Biochemist: How does the starting design, a 91-residue minibinder, sit on its target, the crossover junction endodeoxyribonuclease RusA from unclassified Caudoviricetes?

Target: MIFELYTAYPPSINNYYVKTQRGVFISQKGKKFRAQLIKDAHEQLGGMIPLTERLRLEVIMWVPDNRARDQDNILKPIQDAMIHANLIVDDSQIDQTFVYRGAKVPPEGALYIRVSQAAPCIPKGMEHLLDAGE

Starting design: MEELSPSELLIRFKFMVRNLKRILEEAKRDDDEEYLEALIEMLKTFVKLVEEIIKESPKDSEERREFEELYKAYSKELKEAKEILEKFKKQ

Folding the sequences together gives this model.
């Protein structure tokens, strides 16, 4: 384990960006989440230098309510916010991602992030296929 | 955590400077005051870290000169971030 971080529940990707004819811009909800994550990272992690290695990302989502929610809709906002907090260089570093649903935490939810060095994540007998991108 | 070599640290800090320049332009474009406040606090910490690395670096080494250049770059970005924030607060 390299670091862990507790922060706000992220907006869904559908609410993170605003698409216009001129381009894609971060929404107000996106701005609030991004700012909260960098603030939490500074308070909890201090002056952490960005990670440059291959990474494993683990997330616990404490949902704010009982609405149905797709687990993967929060990953892009989380990755973007970690880049903007200078915790990682680029989301291409993330080789492994695990998302766990926790208990409900009204009214706003919460998020837990754990980052560690990527381990060989197996298909057995197929480890040579994992090396093809170096 | 694991100790990083000076060259590994240098590479990581160089990536940060490149990202910071882009990120500041985005914050200015998007009027992202709250993020900019948080970024300023983070930048203060990194300026102090680079300063401490310089103090421990061998005198007249290539690495020390490169970290001194990084210190200047981070200090410049911090100054720009503060100026942008002051502009937002005057509105």
């Amino acid at each position: 384990m390299i670091f862990e971080l507790y922060t706000a529940y992220p907006p869904s990707i559908n609410n993170y960006y605003v698409k216009t004819q001129r381009g894609v811009f971060i929404s107000q909800k996106g701005k609030k989440f991004r700012a909260q994550l960098i603030k939490d990272a500074h308070e909890q992690l201090g002056g952490m230098i960005p990670l440059t290695e291959r990474l494993r990302l683990e997330v616990i989502m404490w949902v704010p309510d009982n609405r149905a929610r797709d687990q993967d809709n929060i990953l892009k906002p989380i990755q973007d916010a970690m880049i903007h907090a200078n915790l990682i260089v680029d989301d291409s570093q993330i080789d492994q991602t695990f998302v766990y649903r926790g208990a409900k935490v009204p009214p706003e939810g919460a998020l837990y992030i754990r980052v560690s060095q990527a381990a060989p994540c197996i298909p057995k007998g197929m480890e040579h296929l994992l090396d093809a991108g170096e | 955590m694991e100790e990083l070599s000076p060259s590994e640290l240098l590479i990581r800090f160089k990536f940060m400077v490149r990202n910071l320049k882009r990120i500041l332009e985005e914050a200015k474009r998007d009027d992202d005051e709250e993020y900019l406040e948080a970024l300023i606090e983070m930048l203060k910490t990194f300026v102090k870290l680079v300063e401490e690395i310089i103090k421990e670096s061998p005198k007249d080494s290539e690495e020390r000169r490169e970290f001194e250049e990084l210190y200047k770059a981070y200090s410049k970005e911090l100054k720009e971030a503060k100026e942008i924030l002051e502009k937002f607060k005057k509105q």

Structural biologist: Every structure and binding effect we discuss is computed, not measured. The binder's first helix runs from Arg12, salt-bridged to target Glu53, to Asp30, beside target Ile26 and Lys31. Its second helix lays Tyr35, Ala38, Leu39 and Met42 around target Ile38.

Biochemist: With that as the working design, how is binding affected by Tyr35Trp?

Structural biologist: Negatively, in the prediction. Tyr35 rests against target Arg34, Ile38 and His84 and hydrogen-bonds to the His84 backbone. The tryptophan candidate cannot be placed reliably, perhaps because it is bulkier and lacks the hydroxyl. Tyrosine stays.

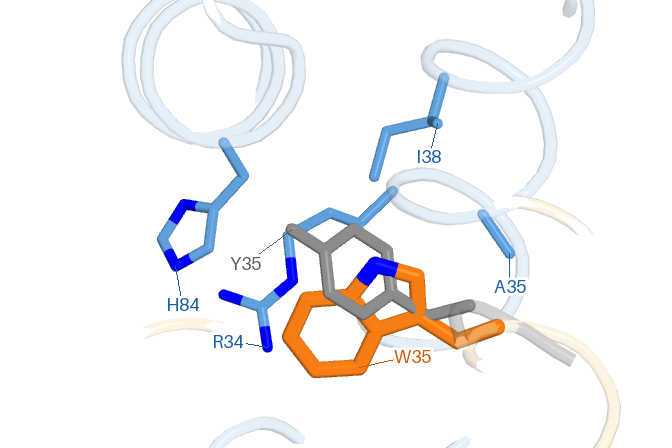
Tyr35Trp near target Arg34, Ala35, Ile38 and His84, with the old side chain gray, the new one orange and target residues blue. In every panel, a dashed line is a polar contact in that particular model; a bond that most other predictions lack is treated as absent in the text.

Biochemist: Would Ala38Leu count as affinity-maturing?

Structural biologist: Yes, predicted affinity rises, and Leu38 joins the working design. It keeps alanine's contacts with target Ile38 and Lys39 and also reaches target Ala35, probably burying more nonpolar surface between the helices. Some neighboring contacts disappear, including binder Thr45's hydrogen bond to target His42.

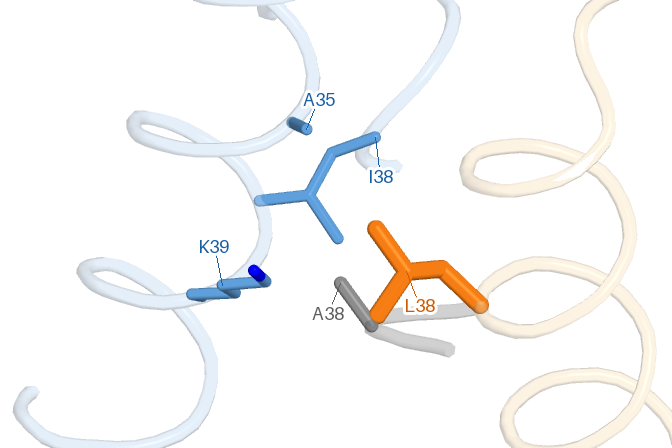
Ala38Leu beside target Ala35, Ile38 and Lys39.

Biochemist: True or false: Arg12Asn would outperform the working design.

Structural biologist: False, it is expected to underperform, so arginine remains. Asparagine still touches target Ile49 and Thr52, and hydrogen-bonds to Thr52 and the Pro50 backbone. Those bonds apparently cannot replace the salt bridge to target Glu53 and the contact with Leu51.

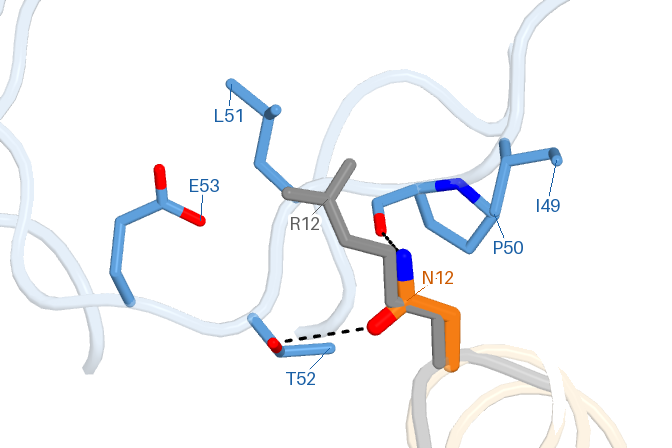
Arg12Asn with target residues Ile49 through Glu53.

Biochemist: Is the Leu38Arg candidate a stronger binder or a weaker one?

Structural biologist: A far weaker one by prediction, with no dependable pose, so leucine stays. A long, positive side chain may fit poorly where leucine meets target Ile38 and the likewise positive Lys39.

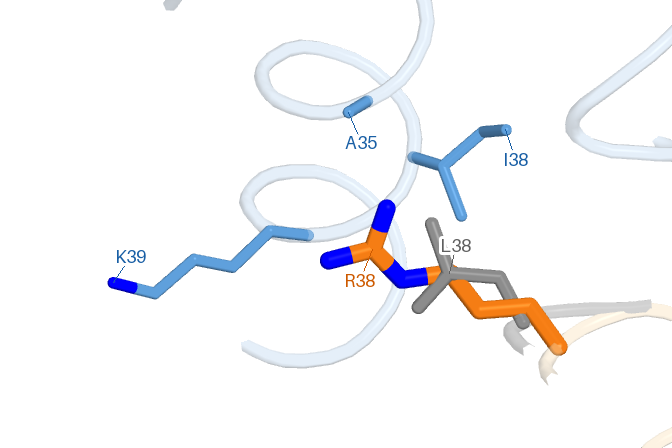
Leu38Arg beside target Ala35, Ile38 and Lys39.

Biochemist: Does Phe15His make the binder stick better?

Structural biologist: No, modelled binding stays roughly where it is, and Phe15 is retained. Either ring at this first-helix position touches target Val89, suggesting that the contact tolerates a smaller, more polar ring.

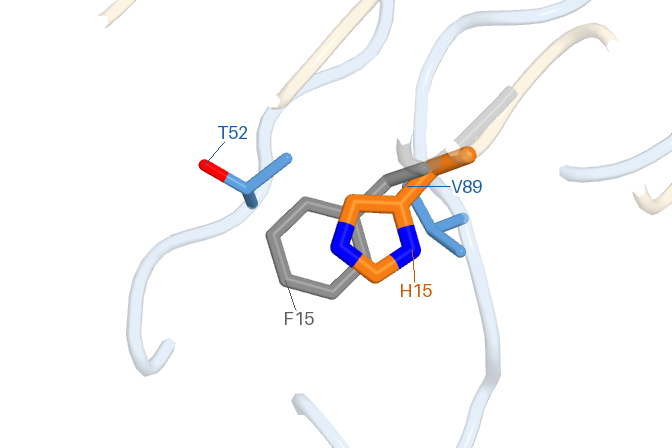
Phe15His near target Thr52 and Val89.

Biochemist: What does Phe46Tyr do to binding?

Structural biologist: It improves predicted binding and is carried forward. On the second helix, phenylalanine lies against target Met48, Ile49 and Asn86. Tyrosine still leans on Asn86 and adds hydrogen bonds to it and the Met48 backbone, so its hydroxyl seems to satisfy polar groups bordering this hydrophobic patch.

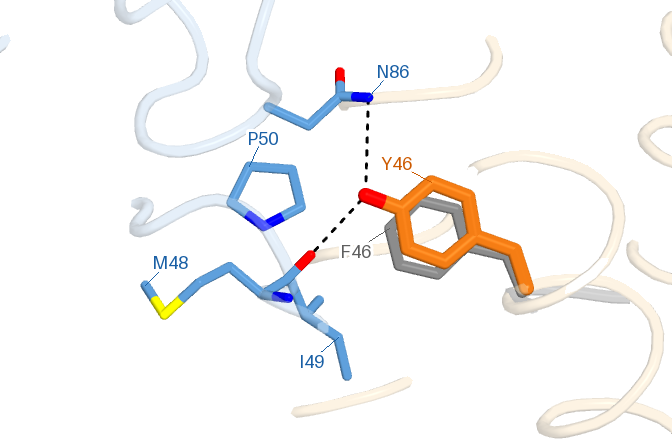
Phe46Tyr among target Met48, Ile49, Pro50 and Asn86.

Biochemist: Would Glu26Trp mature affinity?

Structural biologist: No, it sharply erodes computed affinity and is dropped. This first-helix glutamate hydrogen-bonds to target His84, whereas tryptophan only presses against it. Binder Asn19 and Asp30 also lose hydrogen bonds to the target backbone, so the large ring may disturb how the helix sits.

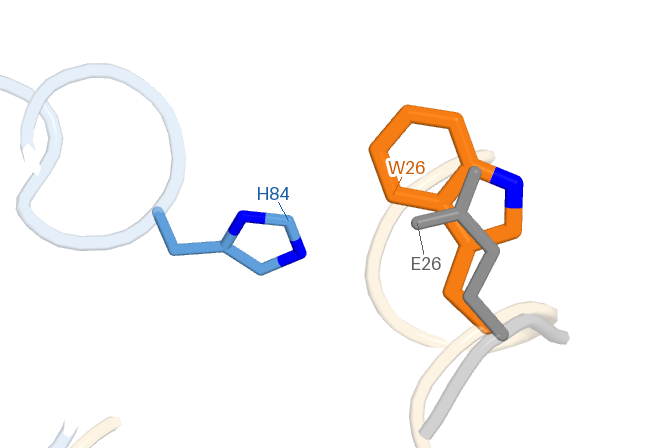
Glu26Trp next to target His84.

Biochemist: True or false: Leu38Asp would beat the working design.

Structural biologist: False, it is predicted to fall far behind, without a convincing bound arrangement. Short, charged aspartate probably cannot reproduce leucine's packing against target Ala35, Ile38 and Lys39. With both charges faring badly, the position appears to need a nonpolar residue, and Leu38 stays.

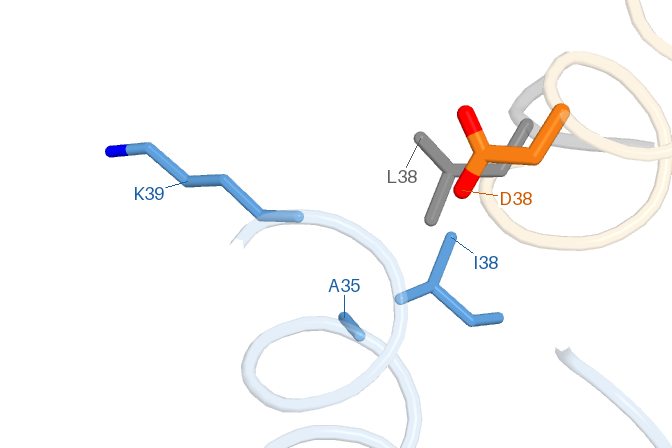
Leu38Asp beside target Ala35, Ile38 and Lys39.

Biochemist: Which describes Asp30Phe, stronger or weaker?

Structural biologist: Much weaker in the model, so aspartate is kept. At the end of the first helix, Asp30 touches target Phe25 and Ile26 and hydrogen-bonds with Ile26 and Lys31. Phenylalanine touches the latter two without those bonds, and contacts shift along the helix. A polar anchor seems to matter here.

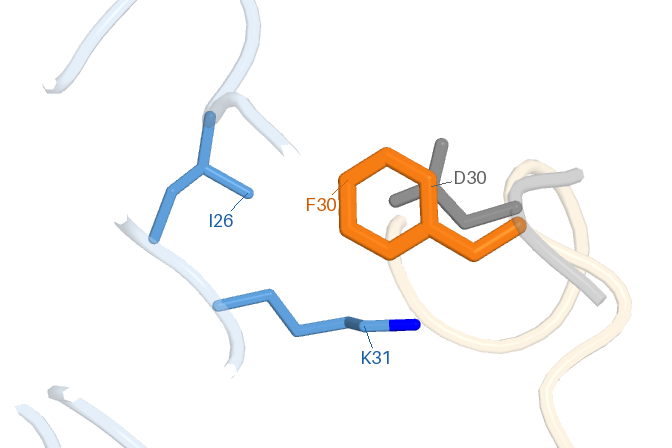
Asp30Phe near target Ile26 and Lys31, with the old binder laid onto the new pose.

Biochemist: In your view, does Leu49Gln tighten binding?

Structural biologist: No, predicted binding is about level, and leucine remains. This second-helix position trades nonpolar contact with target Ile49 for a hydrogen bond to the target's Gly47 backbone. First-helix contacts also change, and the gains and losses may cancel.

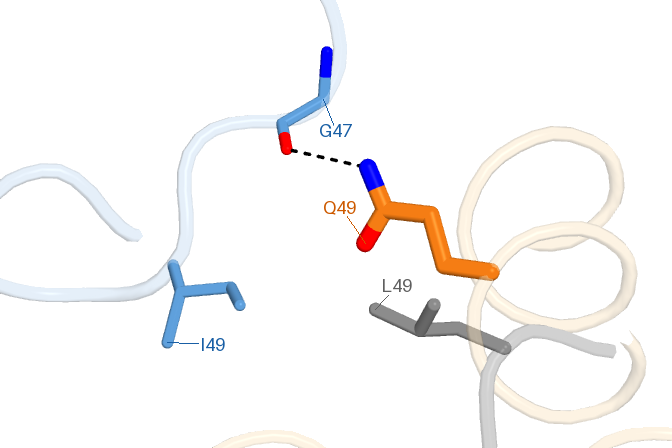
Leu49Gln with target Gly47 and Ile49.

Biochemist: How does binding respond to Asp32Tyr?

Structural biologist: Very negatively, as computed, so the edit is discarded. In the loop between the helices, Asp32 touches target Lys31 and salt-bridges to target Arg34. The candidate has no trustworthy pose, plausibly because a bulky, neutral ring cannot complement that positive patch.

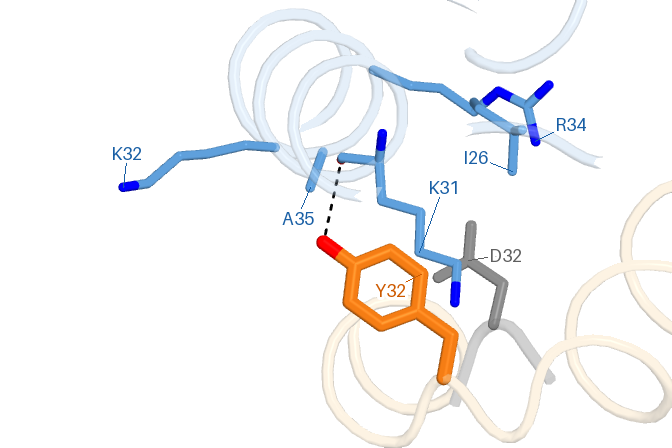
Asp32Tyr near target Ile26, Lys31, Lys32, Arg34 and Ala35.

Biochemist: Is Met16Ser an affinity-maturing edit?

Structural biologist: No, expected affinity stays flat, and Met16 is kept. From the first helix, methionine contacts target Pro50 and Asn86. Serine still touches Pro50 and hydrogen-bonds to Asn86, while binder Leu9 and Tyr46 gain contact with target Ile49, possibly compensating for the lost bulk.

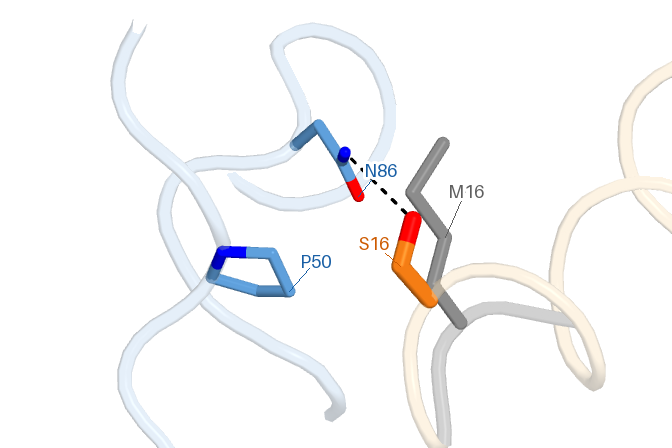
Met16Ser beside target Pro50 and Asn86.

Biochemist: True or false: Arg12Val would bind better than the working design.

Structural biologist: False, it is predicted to bind far worse, and its placement is uncertain. Valine has neither arginine's reach along target Ile49, Leu51 and Thr52 nor its charge for Glu53. Together with asparagine's result, that suggests length and charge matter, and Arg12 stays.

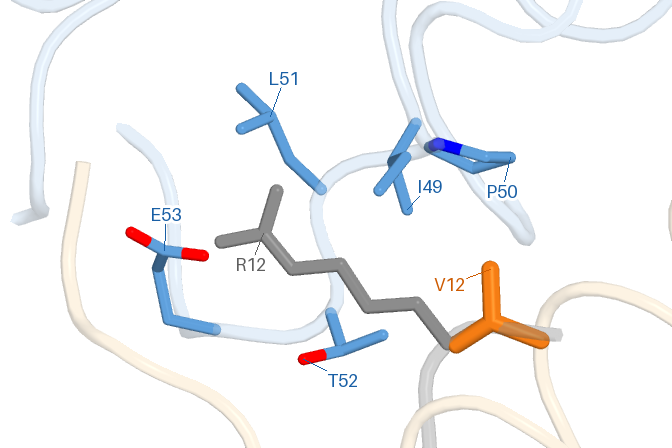
Arg12Val with target residues Ile49 through Glu53.

Biochemist: Does Glu41Met give a stronger binder or a weaker one?

Structural biologist: A far stronger one by prediction, and it becomes the working design. This second-helix glutamate has no lasting target contact, while methionine settles against target His42, whose ring may suit a flexible, nonpolar partner. Contacts elsewhere shift too: binder Asn19 switches from the target's Val89 backbone to that of Ile83, and Glu26 loses its bond to target His84. The local packing may therefore be only part of the explanation.

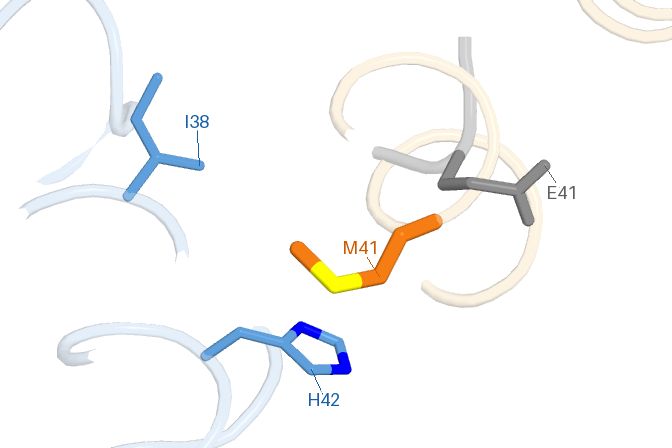
Glu41Met near target Ile38 and His42.

Biochemist: How is binding affected by Tyr35Phe?

Structural biologist: Modelled binding drops steeply, so Tyr35 is retained. Tyrosine now touches target Arg34 and hydrogen-bonds to His84, whereas phenylalanine lies against target Ile38 and His84 without that bond. Only the hydroxyl is removed, which points to its importance and fits the tryptophan result.

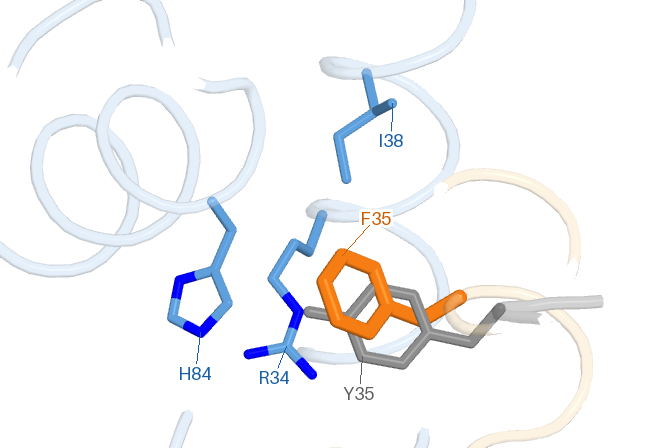
Tyr35Phe among target Arg34, Ile38 and His84.

Biochemist: Does Asn19Arg help the binder stick?

Structural biologist: No, predicted binding is much worse, and asparagine stays. From the first helix, Asn19 hydrogen-bonds to target Asn86 and the Ile83 backbone. Arginine instead touches target Val89 and bonds to its backbone, while binder Tyr35 loses its bond to His84 and Asp30 its salt bridge to Lys31. The longer side chain may displace the binder.

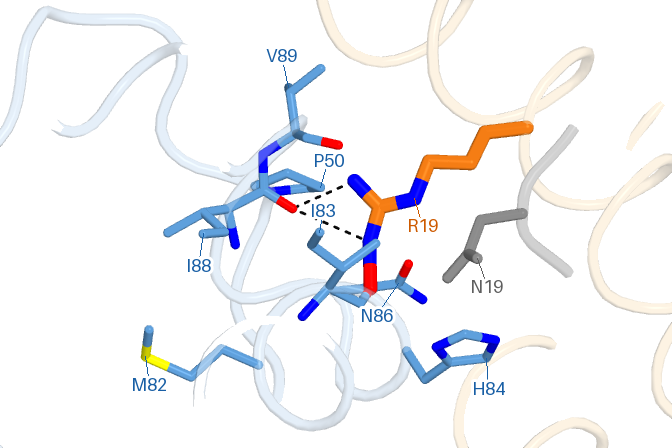
Asn19Arg near target residues including Ile83, His84, Asn86 and Val89.

Biochemist: Which design comes out best overall?

Structural biologist: The one carrying Ala38Leu, Glu41Met and Phe46Tyr, predicted to bind far better than the start, with a confidently modelled interface.

Its sequence: MEELSPSELLIRFKFMVRNLKRILEEAKRDDDEEYLELLIMMLKTYVKLVEEIIKESPKDSEERREFEELYKAYSKELKEAKEILEKFKKQ

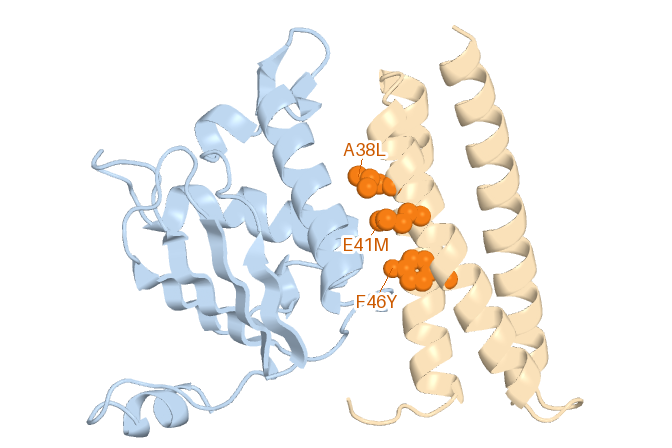
The whole final complex, with the target pale blue, the binder pale orange and side chains that differ from the start as orange spheres.

Biochemist: So what does this target want from a binder?

Structural biologist: The predictions favor nonpolar side chains along the second helix: Leu38 against target Ala35, Ile38 and Lys39, and Met41 against target His42. They favor tyrosines at binder positions 35 and 46, the first hydrogen-bonding to target His84 and the second to target Met48 and Asn86.

Around these, they favor matched polar groups: binder Arg12 for target Glu53, a compact Asn19 for target Ile83 and Asn86, and acidic Glu26, Asp30 and Asp32 near target Lys31 and Arg34. Binder positions 15, 16 and 49 each tolerate the polar replacement tried, without gain. The predictions argue against charge at 38, short neutral residues at 12, arginine at 19, losing the hydroxyl at 35, and aromatic rings in place of those three acids.